Mutating an antibody Fv against a thioredoxin-like protein

The starting design is an antibody Fv whose heavy chain (HC) lies along a strand and loop of the target, a thioredoxin-like fold domain-containing protein, while its light chain (LC) covers a neighboring methionine-bearing patch. Every structure and binding outcome here is computed, and none is measured.

Target: MTNIKILTMPGCAHCPEAKELAFKMKEEMPDLMVEVIDVSKHPEVAVQYQLMSAPGIVVNDKLEWAGGVPKENDLREKLKSY

Starting design: VH: QVQLQQSGAELVKPGASVKLSCKASGYTFTNYELYWVKQRPGQGLEWIGEIFPQDGDTNFNEKFKSKATLTVDKSSSTAYMQLSSLTSEDSAVYYCTRQNQGTYWGQGTLVTVSA VL: DIQMTQSPASLSVSVGETVTITCRASENIYNWLAWYQQKQGKSPQLLVYAASNLADGVPSRFSGSGSGTQYSLKINSLQSEDFGSYYCQHGRKTPHTFGGGTKLEIK

Numbering runs sequentially along each chain. Binder residues carry HC or LC, and unprefixed residues belong to the target. HC Asn31 and HC Glu33 pair backbone to backbone with Ala66, HC Asn100 hydrogen bonds to the Met52 and Ser53 loop, and LC Trp32 spans Met9 and Met52.

Round 1 tries HC N31S/N100P with LC N53S. HC Asn31 bonds to Glu64, Trp65 and Ala66, HC Asn100 holds Met52 and Ser53, and LC Asn53 touches Val47. The resulting complex is likely far looser than the starting one. No reliable pose emerges. Proline lacks both asparagine's side-chain amide and a backbone NH, making it a plausible culprit, but the mutations aren't tested separately.

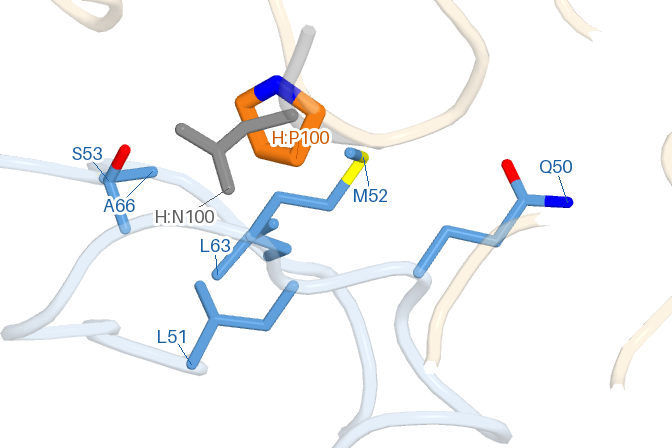
HC N100P near Met52, Ser53 and Ala66, with the old side chain gray, the new one orange and target residues blue. Only one of the repeated predictions is pictured each time, with dashes for its possible hydrogen bonds; the text counts only contacts that most of the models share.

Round 2 tries HC Q101W. The glutamine rests against Leu63 and shares a backbone hydrogen bond with Gln50. Predicted binding drops sharply from the starting design, still the best so far. The variant can't be placed with confidence, possibly because a rigid indole doesn't fit where a flexible glutamine does.

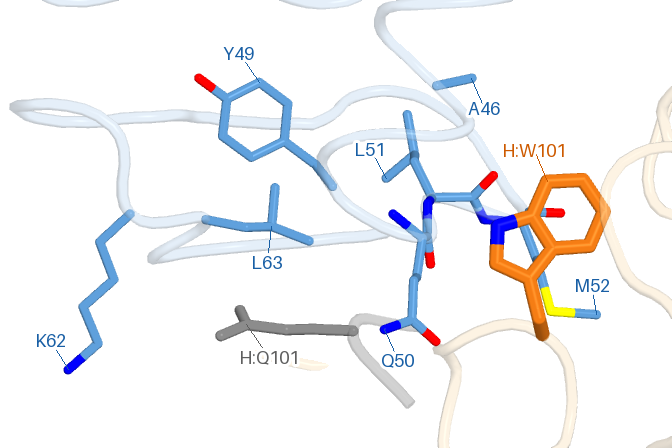
HC Q101W, laid onto the earlier design's pose, near Gln50 and Leu63.

Round 3 tries HC Q54N, where glutamine bonds to the Val69 backbone and lies against Pro70 and Lys71. This is a predicted gain for binding and becomes the best design so far. Asparagine keeps the Pro70 contact and bonds to Asp74 and the Lys71 backbone, so the shorter amide seems well placed for those partners.

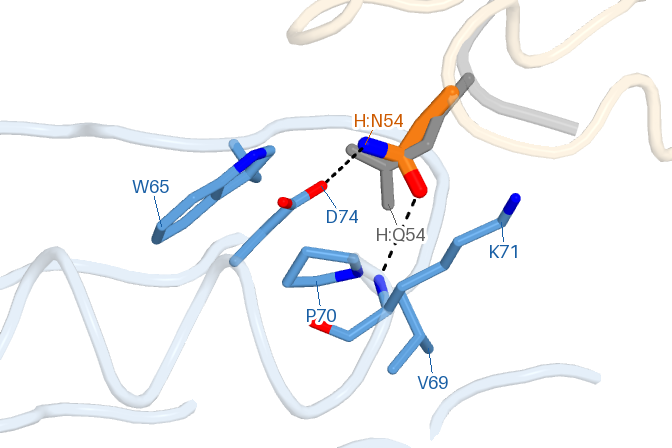
HC Q54N with Val69, Pro70, Lys71 and Asp74.

Round 4 tries HC D57H/N59K. HC Asp57 hydrogen bonds to His14, which HC Asn59 only grazes. The pair is predicted to destabilize the complex and is dropped. Both new side chains touch His14 without bonding to it. A histidine may prefer an acidic neighbor to another histidine and a lysine.

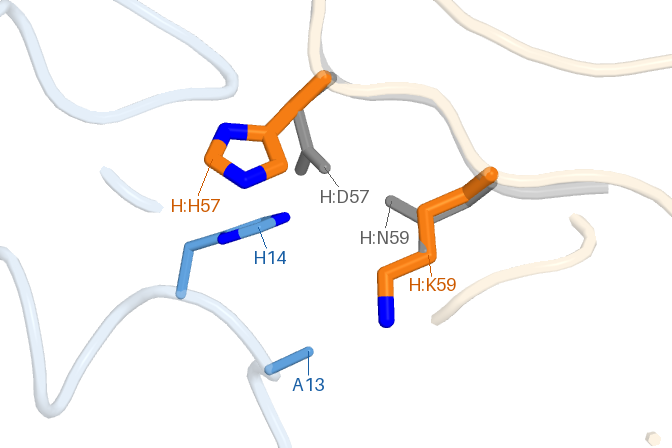
HC D57H/N59K beside Ala13 and His14.

Round 5 tries LC Y49F, at a framework tyrosine touching Val47, Gln50 and Met52. Engagement with the target likely holds steady, and the tyrosine stays. Phenylalanine keeps Val47 and Gln50 but loses Met52, suggesting that the hydroxyl adds little.

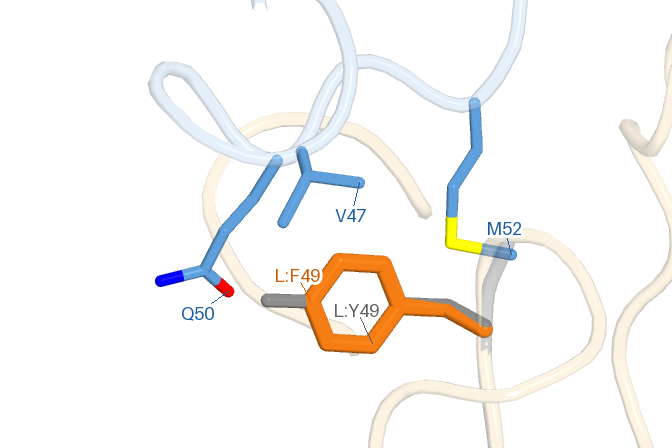
LC Y49F with Val47, Gln50 and Met52.

Round 6 combines HC Q101G with LC W32M. HC Gln101 contacts Gln50 and Leu63, while LC Trp32 spreads over Met9, Val39, Ala46 and the stretch from Leu51 to Ala54. With both mutations, binding would probably improve, so they join HC Q54N in the best design so far. Glycine keeps the Gln50 backbone bond, and LC Met32 touches just Met9 and Met52. Meanwhile HC Tyr32 settles against Leu63, and LC Ala34 and LC Gln89 reach Met52. Removing bulk may let the Fv close around Met52, though neither mutation can take the credit alone.

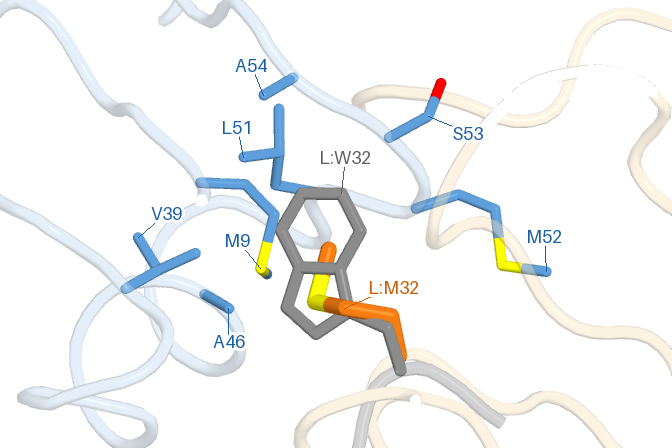
LC W32M with Met9, Val39, Leu51 and Met52.

Round 7 tries HC Y32M with LC N53R. The tyrosine bonds to the Leu63 backbone and packs against Leu63 and Ala66, and the asparagine touches Val47. The complex is likely no different in strength from the best design so far, so neither is kept. Both replacements preserve the packing, which may matter more than the tyrosine's hydrogen bond. HC Glu33 and HC Asn100 each lose a bond to Ser53 at no evident net cost.

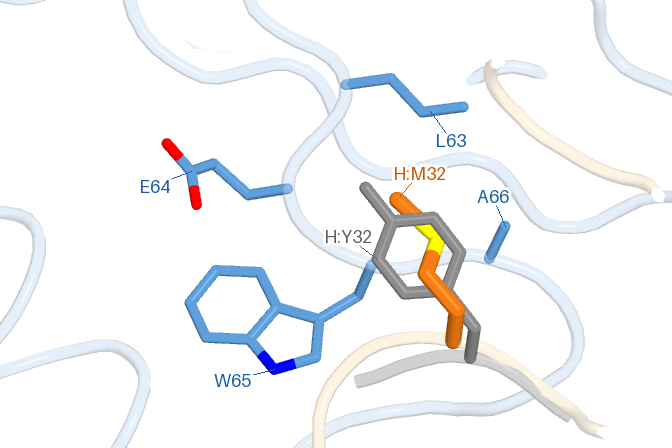
HC Y32M against Leu63 and Ala66.

Round 8 tries HC N31V/E33L. Besides pairing with the Ala66 backbone, HC Asn31 bonds to Glu64 and Trp65, and HC Glu33 bonds to Ser53 and touches Gly67. Computed binding falls far below the best design so far, and the pair is discarded. The backbone pairing survives, but the hydrocarbon side chains can't make the other bonds. Since round 7 tolerates losing the HC Glu33 bond to Ser53, I suspect the missing asparagine more.

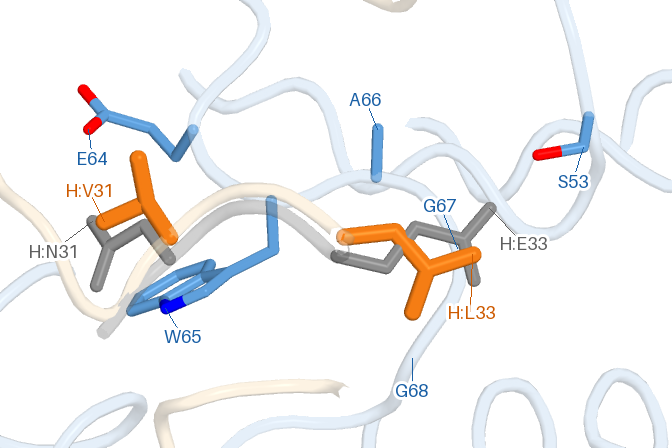
HC N31V/E33L near Ser53, Glu64, Trp65 and Ala66.

Round 9 tries HC N100G with LC M32A. The asparagine bonds to the Met52 and Ser53 loop and touches Ala66, and the methionine contacts Met9 and Met52. This is a large predicted loss, and it isn't kept. No trustworthy pose is found. Stripping both side chains presumably leaves too little to hold Met52.

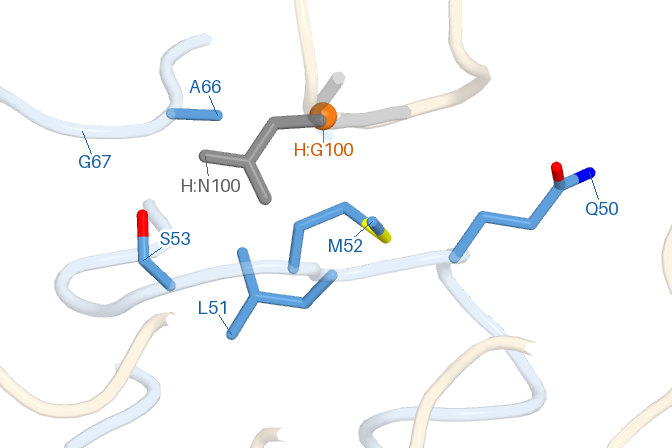
HC N100G near Met52, Ser53 and Ala66.

Round 10 tries HC G101D with LC G91A. The HC glycine bonds to the Gln50 backbone, and the LC glycine just brushes Met52 and Ser53. The modelled outcome is a strongly destabilized complex, so both glycines stay. Aspartate keeps the backbone bond and alanine touches Met52, but HC Tyr32 comes off Leu63. A carboxylate may be costly beside that leucine.

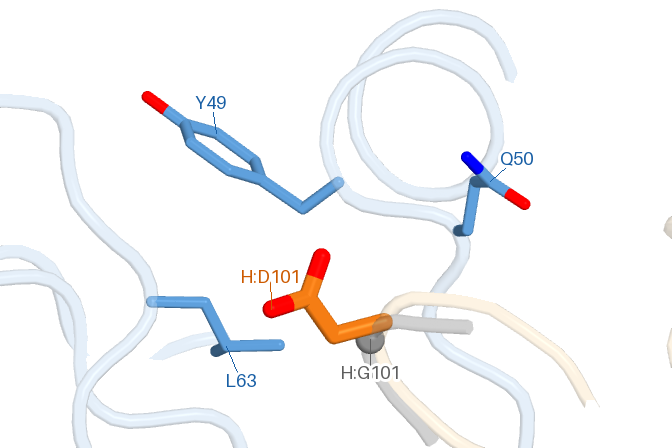
HC G101D with Tyr49, Gln50 and Leu63.

Round 11 tries HC Y32D/E33I with LC Y30F. HC Tyr32 covers Leu63 and Ala66, HC Glu33 contacts Ser53, Ala66 and Gly67, and LC Tyr30 touches Met9 and Ser40. Engagement likely fades, and the set is dropped. LC Phe30 adds Pro10, but HC Asp32 hardly reaches Ala66, HC Ile33 has no bond to Ser53, and HC Asn100 loses some of its hold on the Met52 loop. Uncovering Leu63 is one plausible cost.

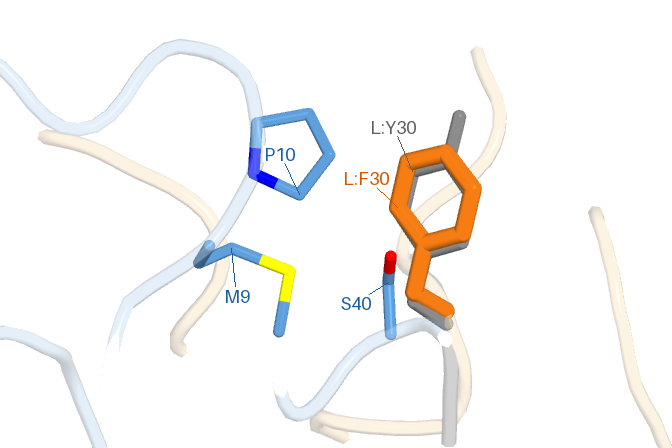
LC Y30F with Met9, Pro10 and Ser40.

Round 12 tries HC D57Y with LC N53I/R92F. HC Asp57 bonds to His14, LC Asn53 touches Val47, and LC Arg92 lies on Met9 and bonds to the Pro10 backbone. With these mutations, binding would probably be badly compromised, so none carries forward. Each replacement touches the same partners, but the bonds to His14 and Pro10 disappear. That may contribute, though the contacts don't explain so large a drop.

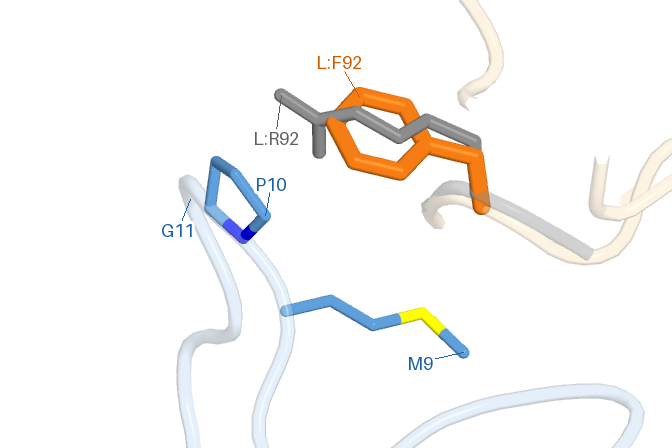
LC R92F beside Met9, Pro10 and Gly11.

Round 13 tries HC Y32F/F52W/N54Q. HC Tyr32 sits on Leu63 and Ala66, HC Phe52 on Gly67, Gly68 and Val69, and HC Asn54 bonds to Lys71 and Asp74. The complex is likely tighter, making this the best design so far and reversing the round 3 mutation. HC Phe32 adds Glu64, and HC Trp52 extends over Trp65 and Ala66 while bonding to the Val69 backbone. HC Gln54 bonds to the Val69 and Lys71 backbones. The HC Glu33 bond to Ser53 and the HC Asp57 bond to His14 lapse. Glycines leave backbone exposed, which should suit a broad indole with an NH donor, but the gain belongs to the whole set.

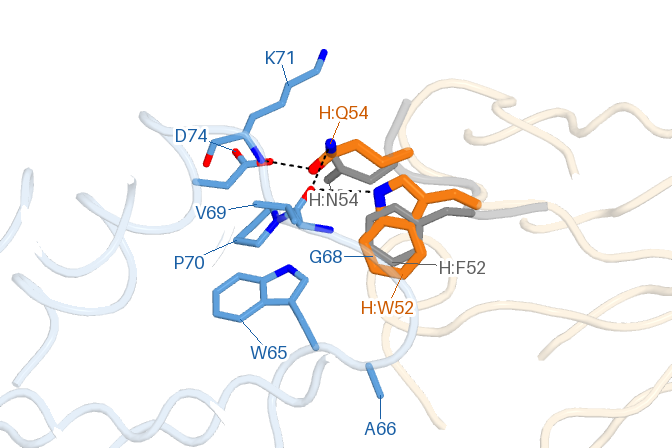
HC F52W/N54Q along Trp65, Gly68, Val69, Pro70 and Lys71.

Round 14 tries HC N100E/G101N with LC A34D. HC Asn100 bonds to Met52 and Ser53, HC Gly101 to Gln50, and LC Ala34 touches Met52. Predicted binding is far below the best design so far, and the set is rejected. HC Asn101 reaches Leu63, but HC Glu100 keeps only the Ser53 backbone bond, and HC Tyr35 loses its bond to Ser53. Both new carboxylates sit against hydrophobic Met52, where shedding their water is probably expensive.

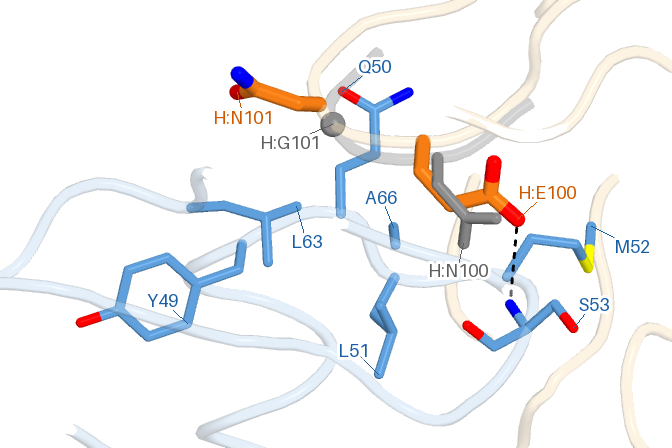
HC N100E/G101N with Gln50, Met52, Ser53 and Leu63.

Round 15 tries LC L33F/G91N/R92K. The leucine and glycine only skim Met52, while the arginine holds Met9 and Pro10. The set is predicted to be binding-neutral and isn't adopted. LC Phe33 makes no stable contact, LC Asn91 meets Met52, and LC Lys92 merely brushes Pro10. Gains and losses may cancel, or these positions may simply be forgiving.

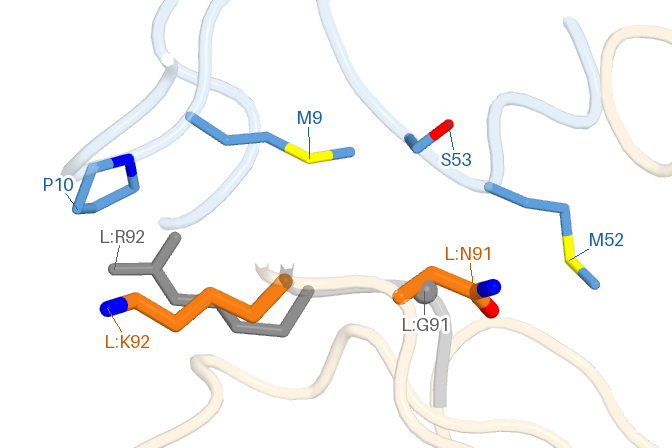
LC G91N/R92K near Met9, Pro10, Met52 and Ser53.

Round 16 tries HC F32V with LC L33T/G91R. The phenylalanine covers Leu63, Glu64 and Ala66, and the LC pair lightly touches Met52. The computed outcome is a much less stable complex, so nothing is kept. Valine scarcely reaches Ala66, and LC Thr33 has no steady contact. LC Arg91 presses on Met52 while HC Gln99 and LC Met32 lose it. Valine looks too short, and arginine may crowd the methionine.

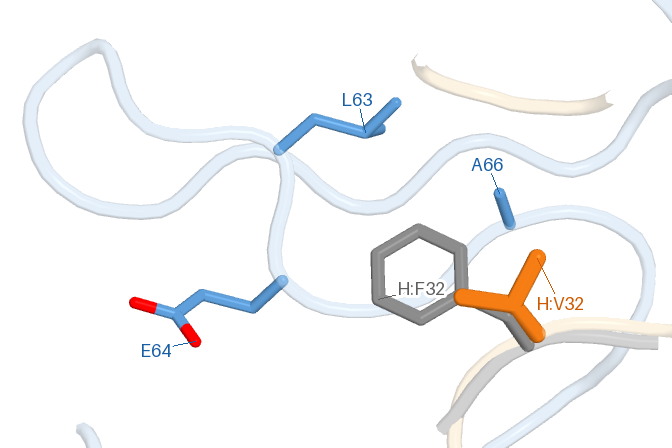
HC F32V with Leu63, Glu64 and Ala66.

Round 17 tries HC N31F/G101Y with LC R92Y. HC Asn31 bonds to Glu64, Trp65 and Ala66, HC Gly101 to Gln50, and LC Arg92 to Pro10. Engagement likely weakens greatly, and the best design so far stands. LC Tyr92 keeps the arginine's contacts, but HC Phe31 trades the Glu64 and Trp65 bonds for packing. HC Tyr101 takes over Leu63 as HC Phe32 loses it. Either HC mutation could be responsible.

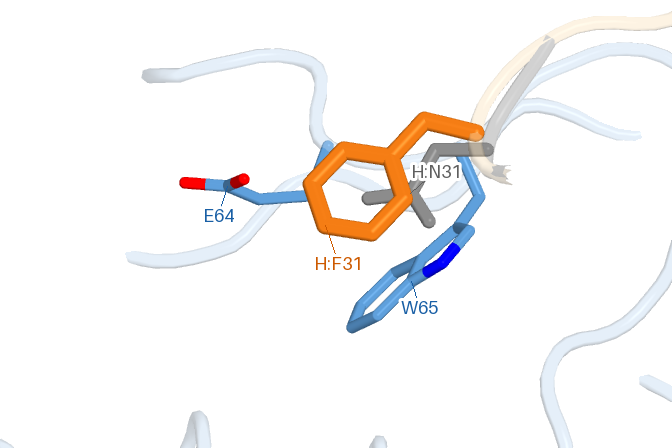
HC N31F against Glu64 and Trp65.

The overall best is the round 13 design, carrying HC Y32F/F52W/Q101G and LC W32M. It has a confidently modelled interface and is predicted to bind far better than the start.

Final design: VH: QVQLQQSGAELVKPGASVKLSCKASGYTFTNFELYWVKQRPGQGLEWIGEIWPQDGDTNFNEKFKSKATLTVDKSSSTAYMQLSSLTSEDSAVYYCTRQNGGTYWGQGTLVTVSA VL: DIQMTQSPASLSVSVGETVTITCRASENIYNMLAWYQQKQGKSPQLLVYAASNLADGVPSRFSGSGSGTQYSLKINSLQSEDFGSYYCQHGRKTPHTFGGGTKLEIK

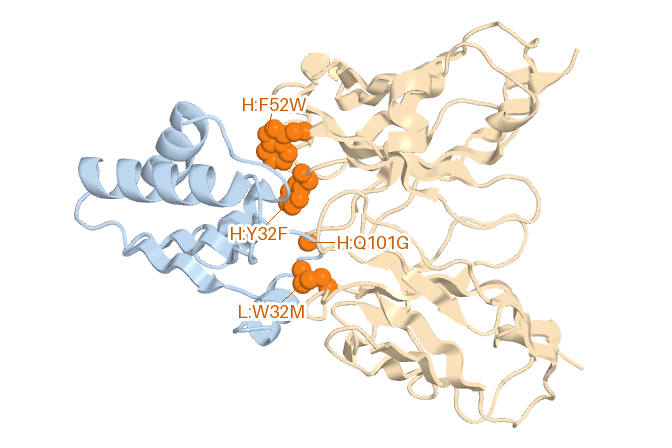
The whole final complex, with the target pale blue, the binder pale orange and side chains that differ from the start as orange spheres.

For this target, the predictions favor a binder that follows the stretch from Leu63 to Lys71 and encloses Met52. Keep asparagine at HC 31 for Glu64 and Trp65, and at HC 100 for the Met52 and Ser53 loop. Every variant replacing either fares far worse, although always alongside other mutations. HC 32 appears to need a long hydrophobic or aromatic side chain over Leu63 and Ala66. Tryptophan at HC 52 suits the glycine loop, with an amide at HC 54 bonding to nearby backbone. Glycine at HC 101 together with methionine at LC 32 is the favored pairing around Met52.

The predictions argue against aromatic bulk at HC 101, short side chains at HC 32, new charges against Met52 or Leu63, and swapping the polar residues at HC 31 and HC 57 for ones that only pack.